# Editing a nanobody against the Clostridia protease Prp

The target was the ribosomal processing cysteine protease Prp from Clostridia.

Target sequence: MIKISIKKNANGAYRGFRVFGHAGFDDYGRDIVCASVSVLVINTINSIEHFTKDSFDLVSDEDQGLIELNFKNNLISDKTTLLLDSLVLGLQGIEENYENEYIKLILEEV

Starting nanobody (VHH), numbered sequentially along the chain: QVQLQQSGGGLVQAGGSLRLSCAASGRTSSIFVTGWFRQAPGKEREFVGGIRWSSGYTTYADSVRGRFTISRDDAKATVYLQMNSLKPEDTAVYYCATSSYPSFRALGSDRAIWGQGTQVTVSS

Computed backbone of the complex, before any changes:
Amino acid sequence: MIKISIKKNANGAYRGFRVFGHAGFDDYGRDIVCASVSVLVINTINSIEHFTKDSFDLVSDEDQGLIELNFKNNLISDKTTLLLDSLVLGLQGIEENYENEYIKLILEEV
Amino acid sequence: QVQLQQSGGGLVQAGGSLRLSCAASGRTSSIFVTGWFRQAPGKEREFVGGIRWSSGYTTYADSVRGRFTISRDDAKATVYLQMNSLKPEDTAVYYCATSSYPSFRALGSDRAIWGQGTQVTVSS
């Protein structure tokens, strides 16, 4: 199971996200879910770097299947907000198509 | 798990102003968008405007642009619809709706959560 935490402050603004876990090879759907999540997350991180000036800390650990991004500043650009709205929309689509057995999306207030 | 309580509304003369409130309770951290809709007798429900919680971005239907303003109280889970320069054709039941999806189009789905509705009547 892949657990994805989307971090938002009390006003609903994004603060970061955490992706944790790997899909095993116990089910035909797990490899597709893992690849789909990885592409969405990596593309979102790359897009923030390429298209915005927002600063963030990025932590990754391949053995744990961990990717964690935290914005350094309280204000983030409208471009980054749009990219994260797009990420959430895509992850919700994966969660709906494969049920909660492979992926769990959590909204966390920080 | 999100509940919406609407308040405001009533009777007002043409050219007047009115403010509607949509107070959310429960798991309000799950809210991504809030929108306002209205339904006049014998007509289909129509989108009036909306606000994204992530950015504060607002959008409006052409029929109300420049007259209506949507805002959110930063400290409360409450969205407001300020209606100015009201016209008789603004007469309708007004509804607020929320979604856990970051898209205004999701407000039109059966997954949206709706307030109870508030009558607005604009007399000529």

All structures and binding effects described here came from computation, not from measurement.

## Round 1: Y101N

The starting nanobody served as the first template. Y101N replaced its CDR3 residue Tyr101, which lay against the target's helical Gln92 and Glu96 and hydrogen-bonded to the latter. Predicted binding was weaker, and the edit was dropped. The variant could not be placed reliably, but asparagine probably covered less of the helix than the ring had.

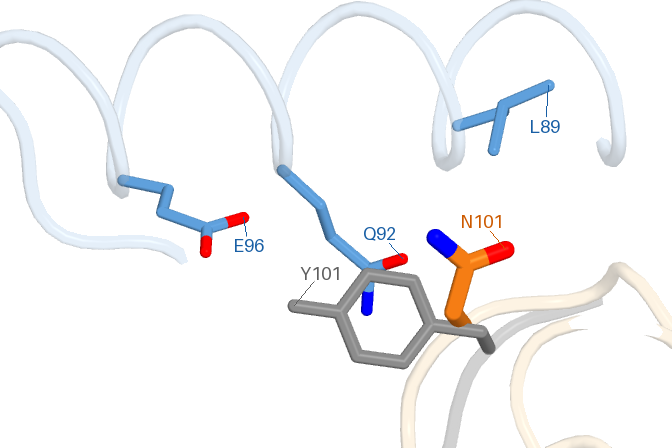
Y101N, with the old side chain in gray, the new one in orange, and target residues Leu89, Gln92 and Glu96 in blue. These views use one predicted model apiece and draw its polar contacts as dashes; the text goes by what most predictions agree on, which may be fewer bonds.

## Round 2: S54Q

In the binder's CDR2, Ser54 rested on the target's Tyr14 and hydrogen-bonded to its Asp85. S54Q was computed to be unfavorable, so serine stayed. No dependable pose emerged. Glutamine can also donate hydrogen bonds, but its length may have carried the polar group past Asp85.

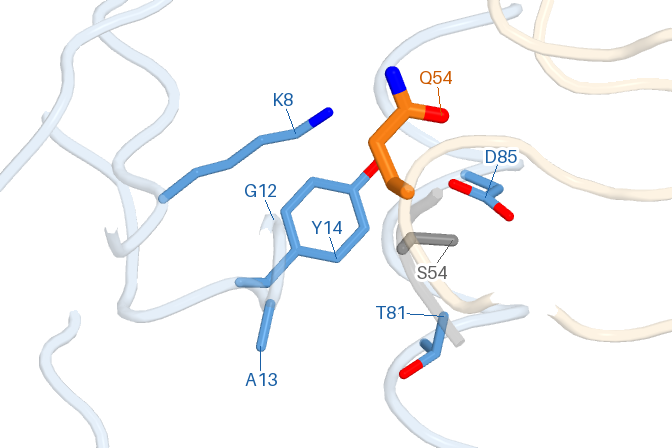
S54Q among target residues including Tyr14, Thr81 and Asp85.

## Round 3: R52G

R52G removed the side chain of CDR2 residue Arg52, which only grazed the target's Asp85. The variant was predicted to bind worse and was set aside. Its placement was uncertain, and so faint a contact did not explain the loss. Arginine may have supported the binder's loops or supplied useful charge near the aspartate.

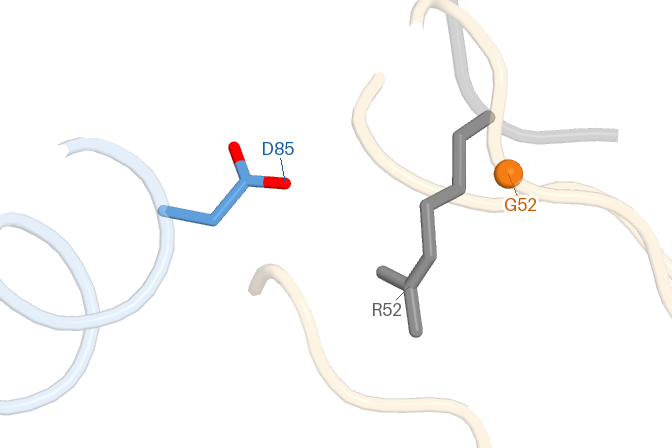
R52G beside target residue Asp85.

## Round 4: F32E

F32E put an acid in place of CDR1 residue Phe32, whose ring sat among the target's Lys8, Tyr14, Val88 and Leu107. Predicted binding weakened, leaving the template unchanged. The new contacts could not be established. Burying a charge in this largely nonpolar patch was probably costly, even with a lysine nearby.

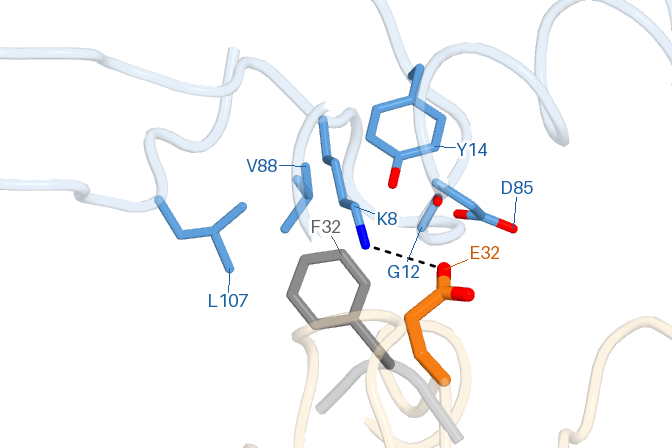
F32E with target residues including Lys8, Tyr14, Val88 and Leu107.

## Round 5: S54T

S54T added a methyl group to the binder's Ser54, the partner of the target's Tyr14 and Asp85. This design was predicted to bind better and became the template. Thr54 kept both the packing and the hydrogen bond, while the binder's Phe32 lost contact with the target's Lys8. No new contact explained the gain, although the methyl may have improved the fit or steadied the hydroxyl.

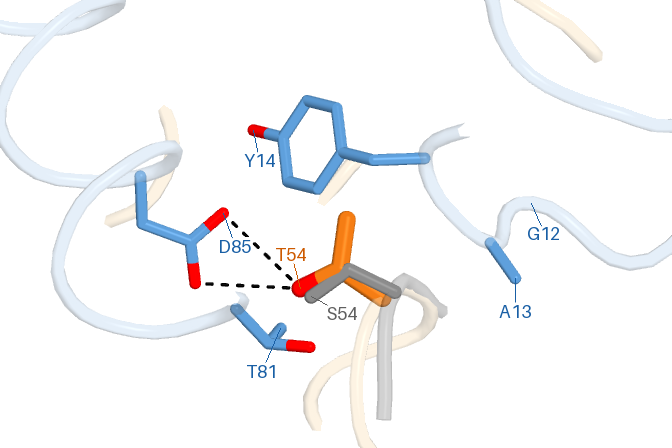
S54T near target residues including Tyr14, Thr81 and Asp85.

## Round 6: R52L

The binder's Arg52, still at the fringe of the target's Asp85, was exchanged for leucine. R52L was computed to be unfavorable and was not kept. With no trustworthy pose the cause remained open, but nonpolar bulk apparently could not substitute for arginine's charge or reach.

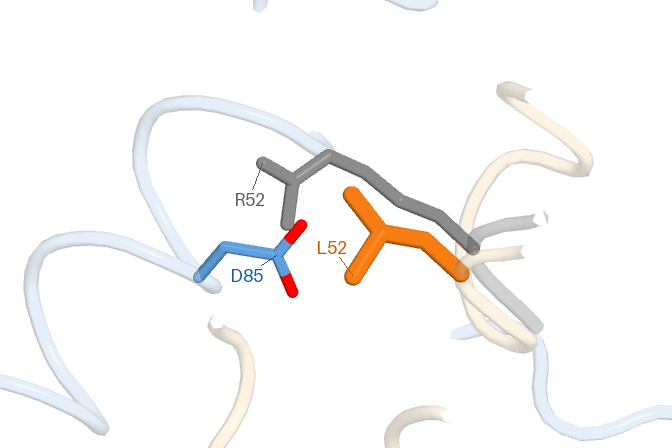
R52L next to target residue Asp85.

## Round 7: T54Y

T54Y introduced an aromatic ring where the binder's Thr54 touched the target's Tyr14 and hydrogen-bonded to Asp85. Predicted binding was far weaker, and threonine was retained. The variant had no well-defined pose. Tyrosine was probably too large for the space beside the target's loop, with its hydroxyl too distant to replace threonine's.

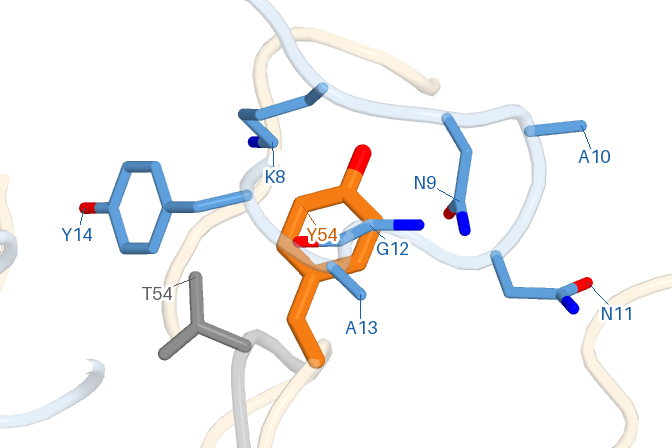
T54Y laid onto the earlier design's pose, with target residues Lys8 through Tyr14.

## Round 8: R111Y

Arg111 in the binder's CDR3 formed a salt bridge with the target's Glu96. With R111Y, the nanobody was predicted to bind much worse, so the edit was discarded. Its binding position was unresolved, but a neutral tyrosine could not reproduce the charge pairing, which was the likely source of the loss.

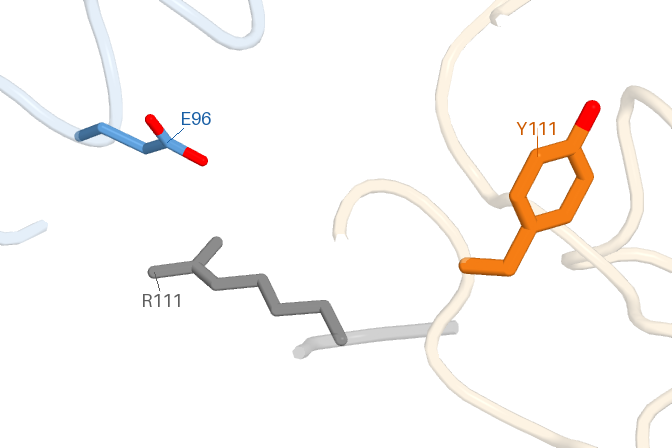
R111Y superimposed on the earlier design's pose, beside target residue Glu96.

## Round 9: T54I

T54I removed the hydroxyl from the binder's Thr54, which bonded to the target's Asp85 while resting on Tyr14. The edit was computed to be strongly unfavorable and went no further. No reliable structure was obtained. Isoleucine branches like threonine, so the missing hydrogen bond, the extra bulk or both were plausible causes.

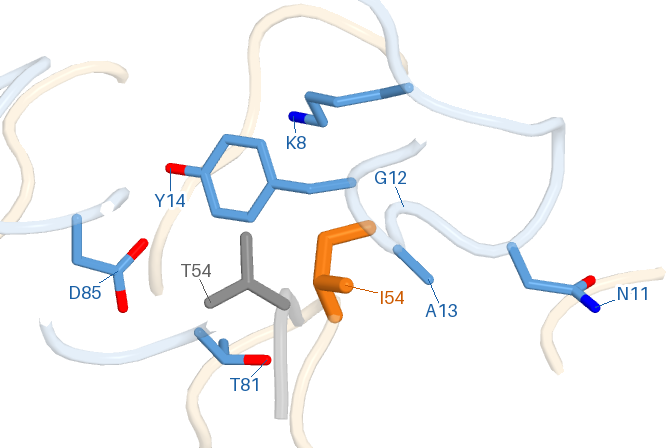
T54I overlaid on the earlier design's pose, with target residues including Gly12, Tyr14 and Asp85.

## Round 10: S55A

S55A trimmed CDR2 residue Ser55, which in this template only brushed the target's Thr81. Predicted binding became much weaker, and serine remained. The variant's pose was uncertain, and the old contact did not account for so large an effect. The hydroxyl may have helped hold CDR2 in shape.

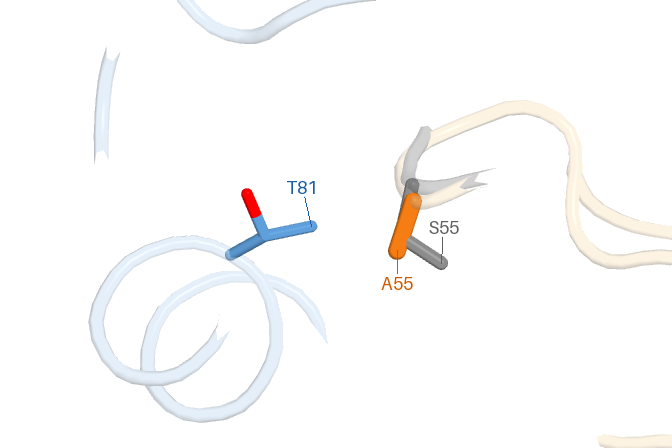
S55A alongside target residue Thr81.

## Round 11: F32Y

F32Y added a hydroxyl to the binder's Phe32, then nestled against the target's Tyr14, Val88 and Leu107. Predicted binding was about the same, and the template kept phenylalanine. Tyr32 retained Tyr14 and Val88 but traded Leu107 for Lys8, while the binder's Ser29 gained a hydrogen bond to the target's Glu109. These gains and losses may have roughly cancelled.

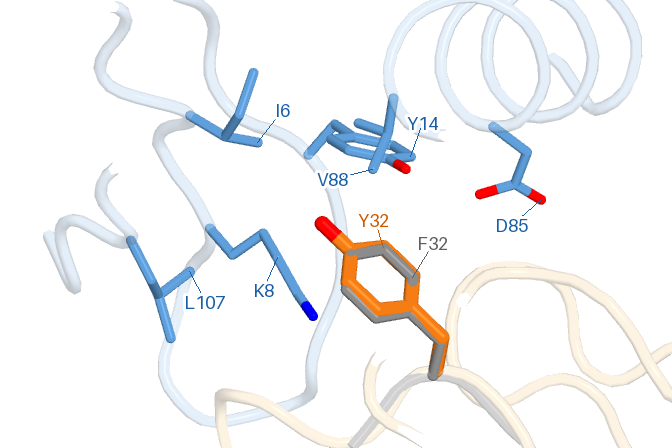
F32Y amid target residues including Lys8, Tyr14, Val88 and Leu107.

## Round 12: Y101N

Y101N was tried again, now on the template carrying Thr54. The binder's Tyr101 still lay against the target's Gln92 and Glu96, with a hydrogen bond to Glu96. This time the variant was predicted to bind far worse, and it was dropped. It again lacked a credible pose. Both results suggested that a short amide could not replace the ring along this helix.

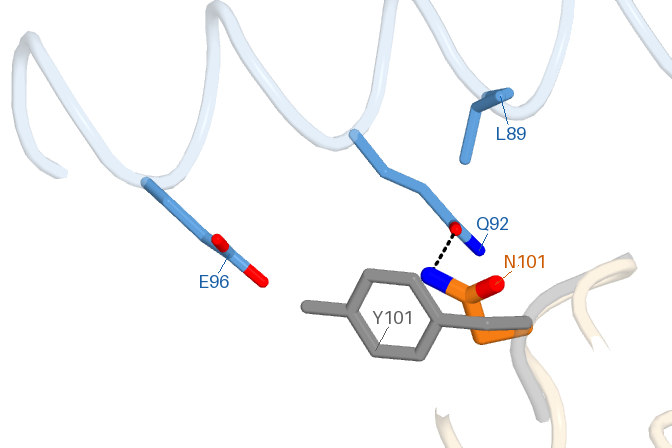
Y101N with target residues Leu89, Gln92 and Glu96.

## Round 13: P102Y

Pro102 in the binder's CDR3 sat against Asp85, Val88 and Leu89 on the target's helix. P102Y was computed to be highly unfavorable and was rejected. The new contacts were unresolved. A large ring probably did not fit where the loop approached the helix so closely.

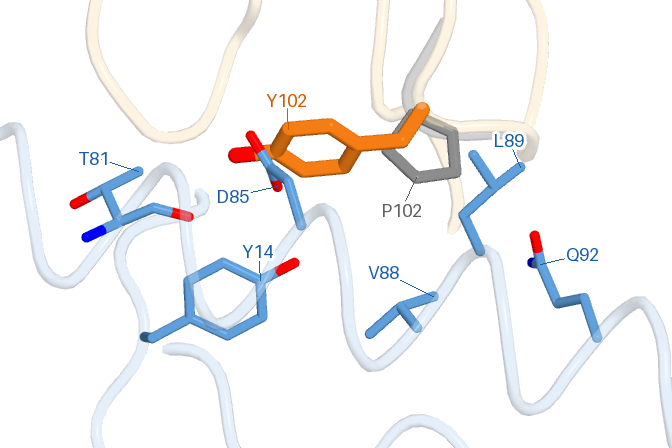
P102Y placed on the earlier design's pose, with target residues including Asp85, Val88 and Leu89.

## Round 14: P102N

P102N put a small amide in place of the same proline, facing the target's Asp85, Val88 and Leu89. Predicted binding was stronger, and the edit joined S54T in the template.

Asn102 hydrogen-bonded to Asp85 and made a backbone hydrogen bond with the target's Gln92. The binder's Tyr101 shifted its packing from Glu96 to Leu89, while its Ser29 and Phe32 picked up the target's Glu109 and Lys8, respectively. The new polar bonds and this resettling probably outweighed the loss of proline's packing.

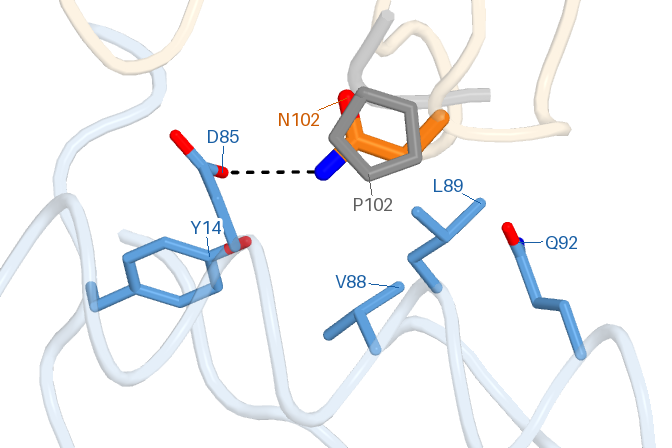
P102N facing target residues including Asp85, Leu89 and Gln92.

## Round 15: T54P

T54P replaced the binder's Thr54, still touching the target's Tyr14 and bonded to Asp85. The design was predicted to bind much worse and was not carried forward. It could not be positioned with confidence. Proline had no hydroxyl to offer Asp85 and may also have distorted CDR2.

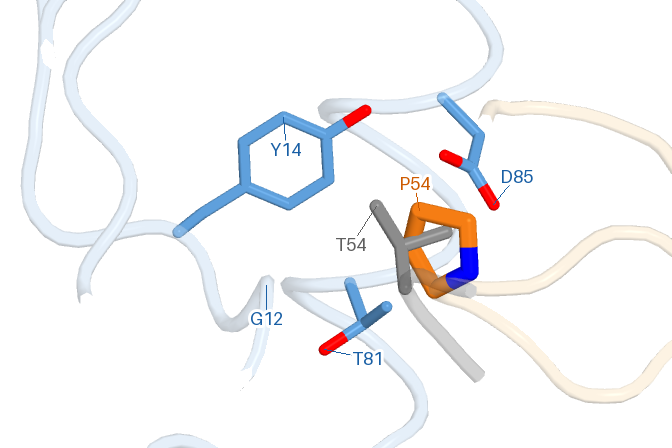
T54P with target residues Gly12, Tyr14, Thr81 and Asp85.

## Round 16: S100T

CDR3 residue Ser100 met the target's Gln92 through a backbone hydrogen bond. S100T left predicted binding essentially unchanged, so the template kept serine. Thr100 made the same bond, suggesting that the main chain mattered here and the added methyl made little difference.

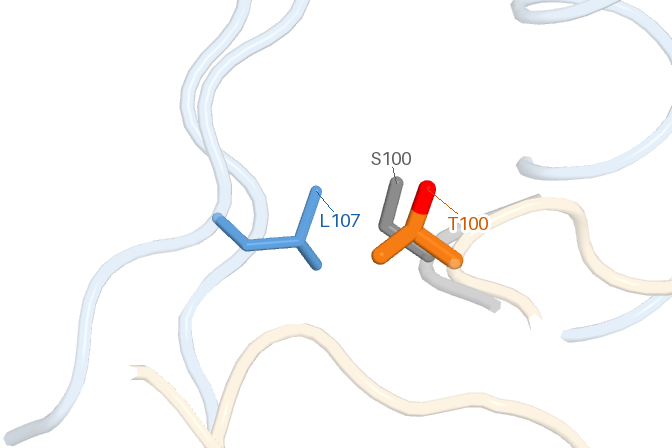
S100T shown with target residue Leu107.

## Round 17: F32W

F32W enlarged the ring of the binder's Phe32, which contacted the target's Lys8, Tyr14, Val88 and Leu107. The edit was computed to be unfavorable and was left out. Trp32 still lay against Val88 and Leu107, but it lost Lys8 and exchanged packing against Tyr14 for a hydrogen bond. The patch seemed better suited to a single ring.

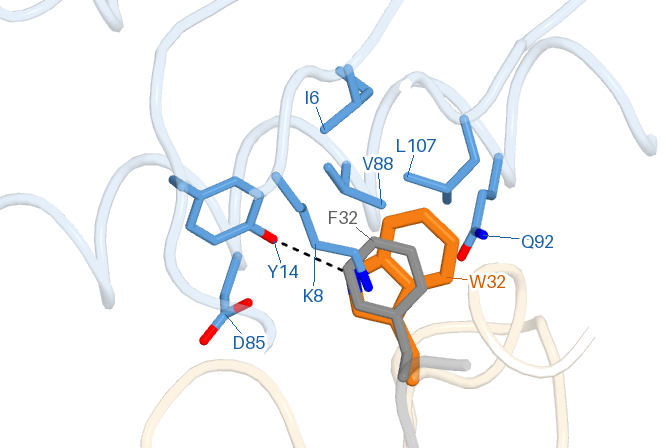
F32W among target residues including Lys8, Tyr14, Val88 and Leu107.

## Round 18: S29I

S29I altered CDR1 residue Ser29, which made a backbone hydrogen bond with the target's Lys8 and touched Glu109. The variant was predicted to bind better and became the template. Ile29 preserved both interactions and added packing against the target's Lys8 and Leu107. Its larger nonpolar side chain probably covered more of these strands, including the hydrocarbon stem of the lysine.

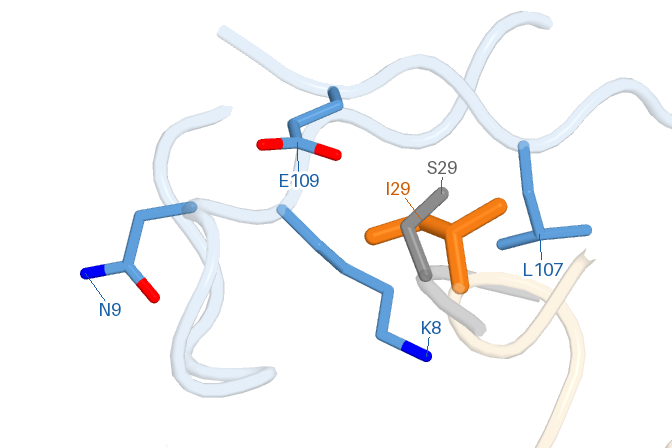
S29I beside target residues Lys8, Asn9, Leu107 and Glu109.

## Round 19: R52N

R52N substituted a short, neutral amide for the binder's Arg52, which made only glancing contact with the target's Asp85. Predicted binding was far weaker, and arginine stayed. There was no reliable pose to explain why. As with glycine and leucine, lost charge or lost loop support remained possible causes.

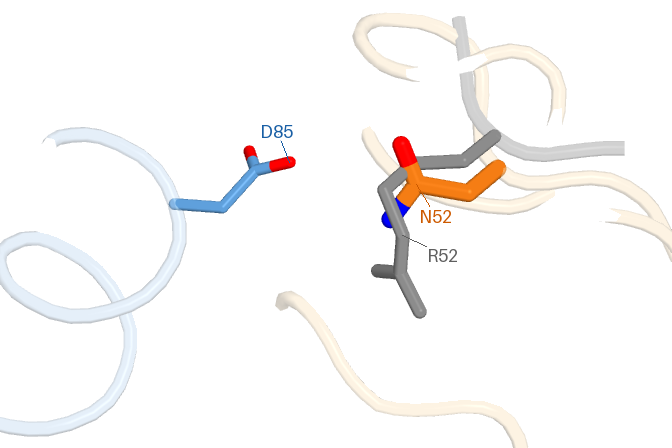
R52N near target residue Asp85.

## The final design

The best design came from round 18 and carried S29I, S54T and P102N. It was predicted to bind far better than the starting nanobody, although its modelled interface was only moderately certain.

Final sequence: QVQLQQSGGGLVQAGGSLRLSCAASGRTISIFVTGWFRQAPGKEREFVGGIRWTSGYTTYADSVRGRFTISRDDAKATVYLQMNSLKPEDTAVYYCATSSYNSFRALGSDRAIWGQGTQVTVSS

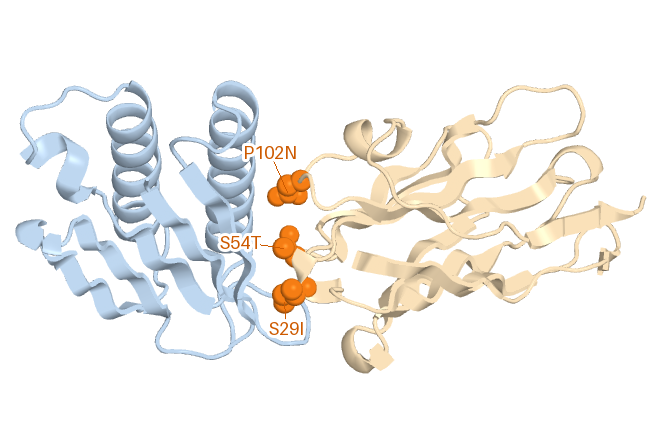
The whole final complex, with the target in pale blue, the binder in pale orange and side chains that differ from the start as orange spheres.

## What the predictions favored against Prp

Along the target's strands, the predictions favored nonpolar side chains in CDR1: isoleucine at 29 against Lys8, Leu107 and Glu109, and a single aromatic ring at 32 beside Tyr14 and Val88. Binder residues 29 and 31 also made backbone hydrogen bonds with Lys8. Framework residues Arg72 and Asp74 contacted the target's Asn11 but, like Ile31, were never edited.

Around the target's Asp85, they favored compact hydrogen-bond donors, namely threonine at binder position 54 and asparagine at 102. Farther along the helix, they favored tyrosine at 101, which ended up against the target's Leu89 and Gln92, and arginine at 111 to pair with Glu96. Serine and threonine served about equally at 100.

The predictions argued against glutamate or tryptophan at binder position 32, long or hydroxyl-free side chains at 54, asparagine at 101, and tyrosine at 102 or 111. They also favored keeping the binder's Arg52 and Ser55, where every replacement tried weakened predicted binding even though those residues scarcely reached the target.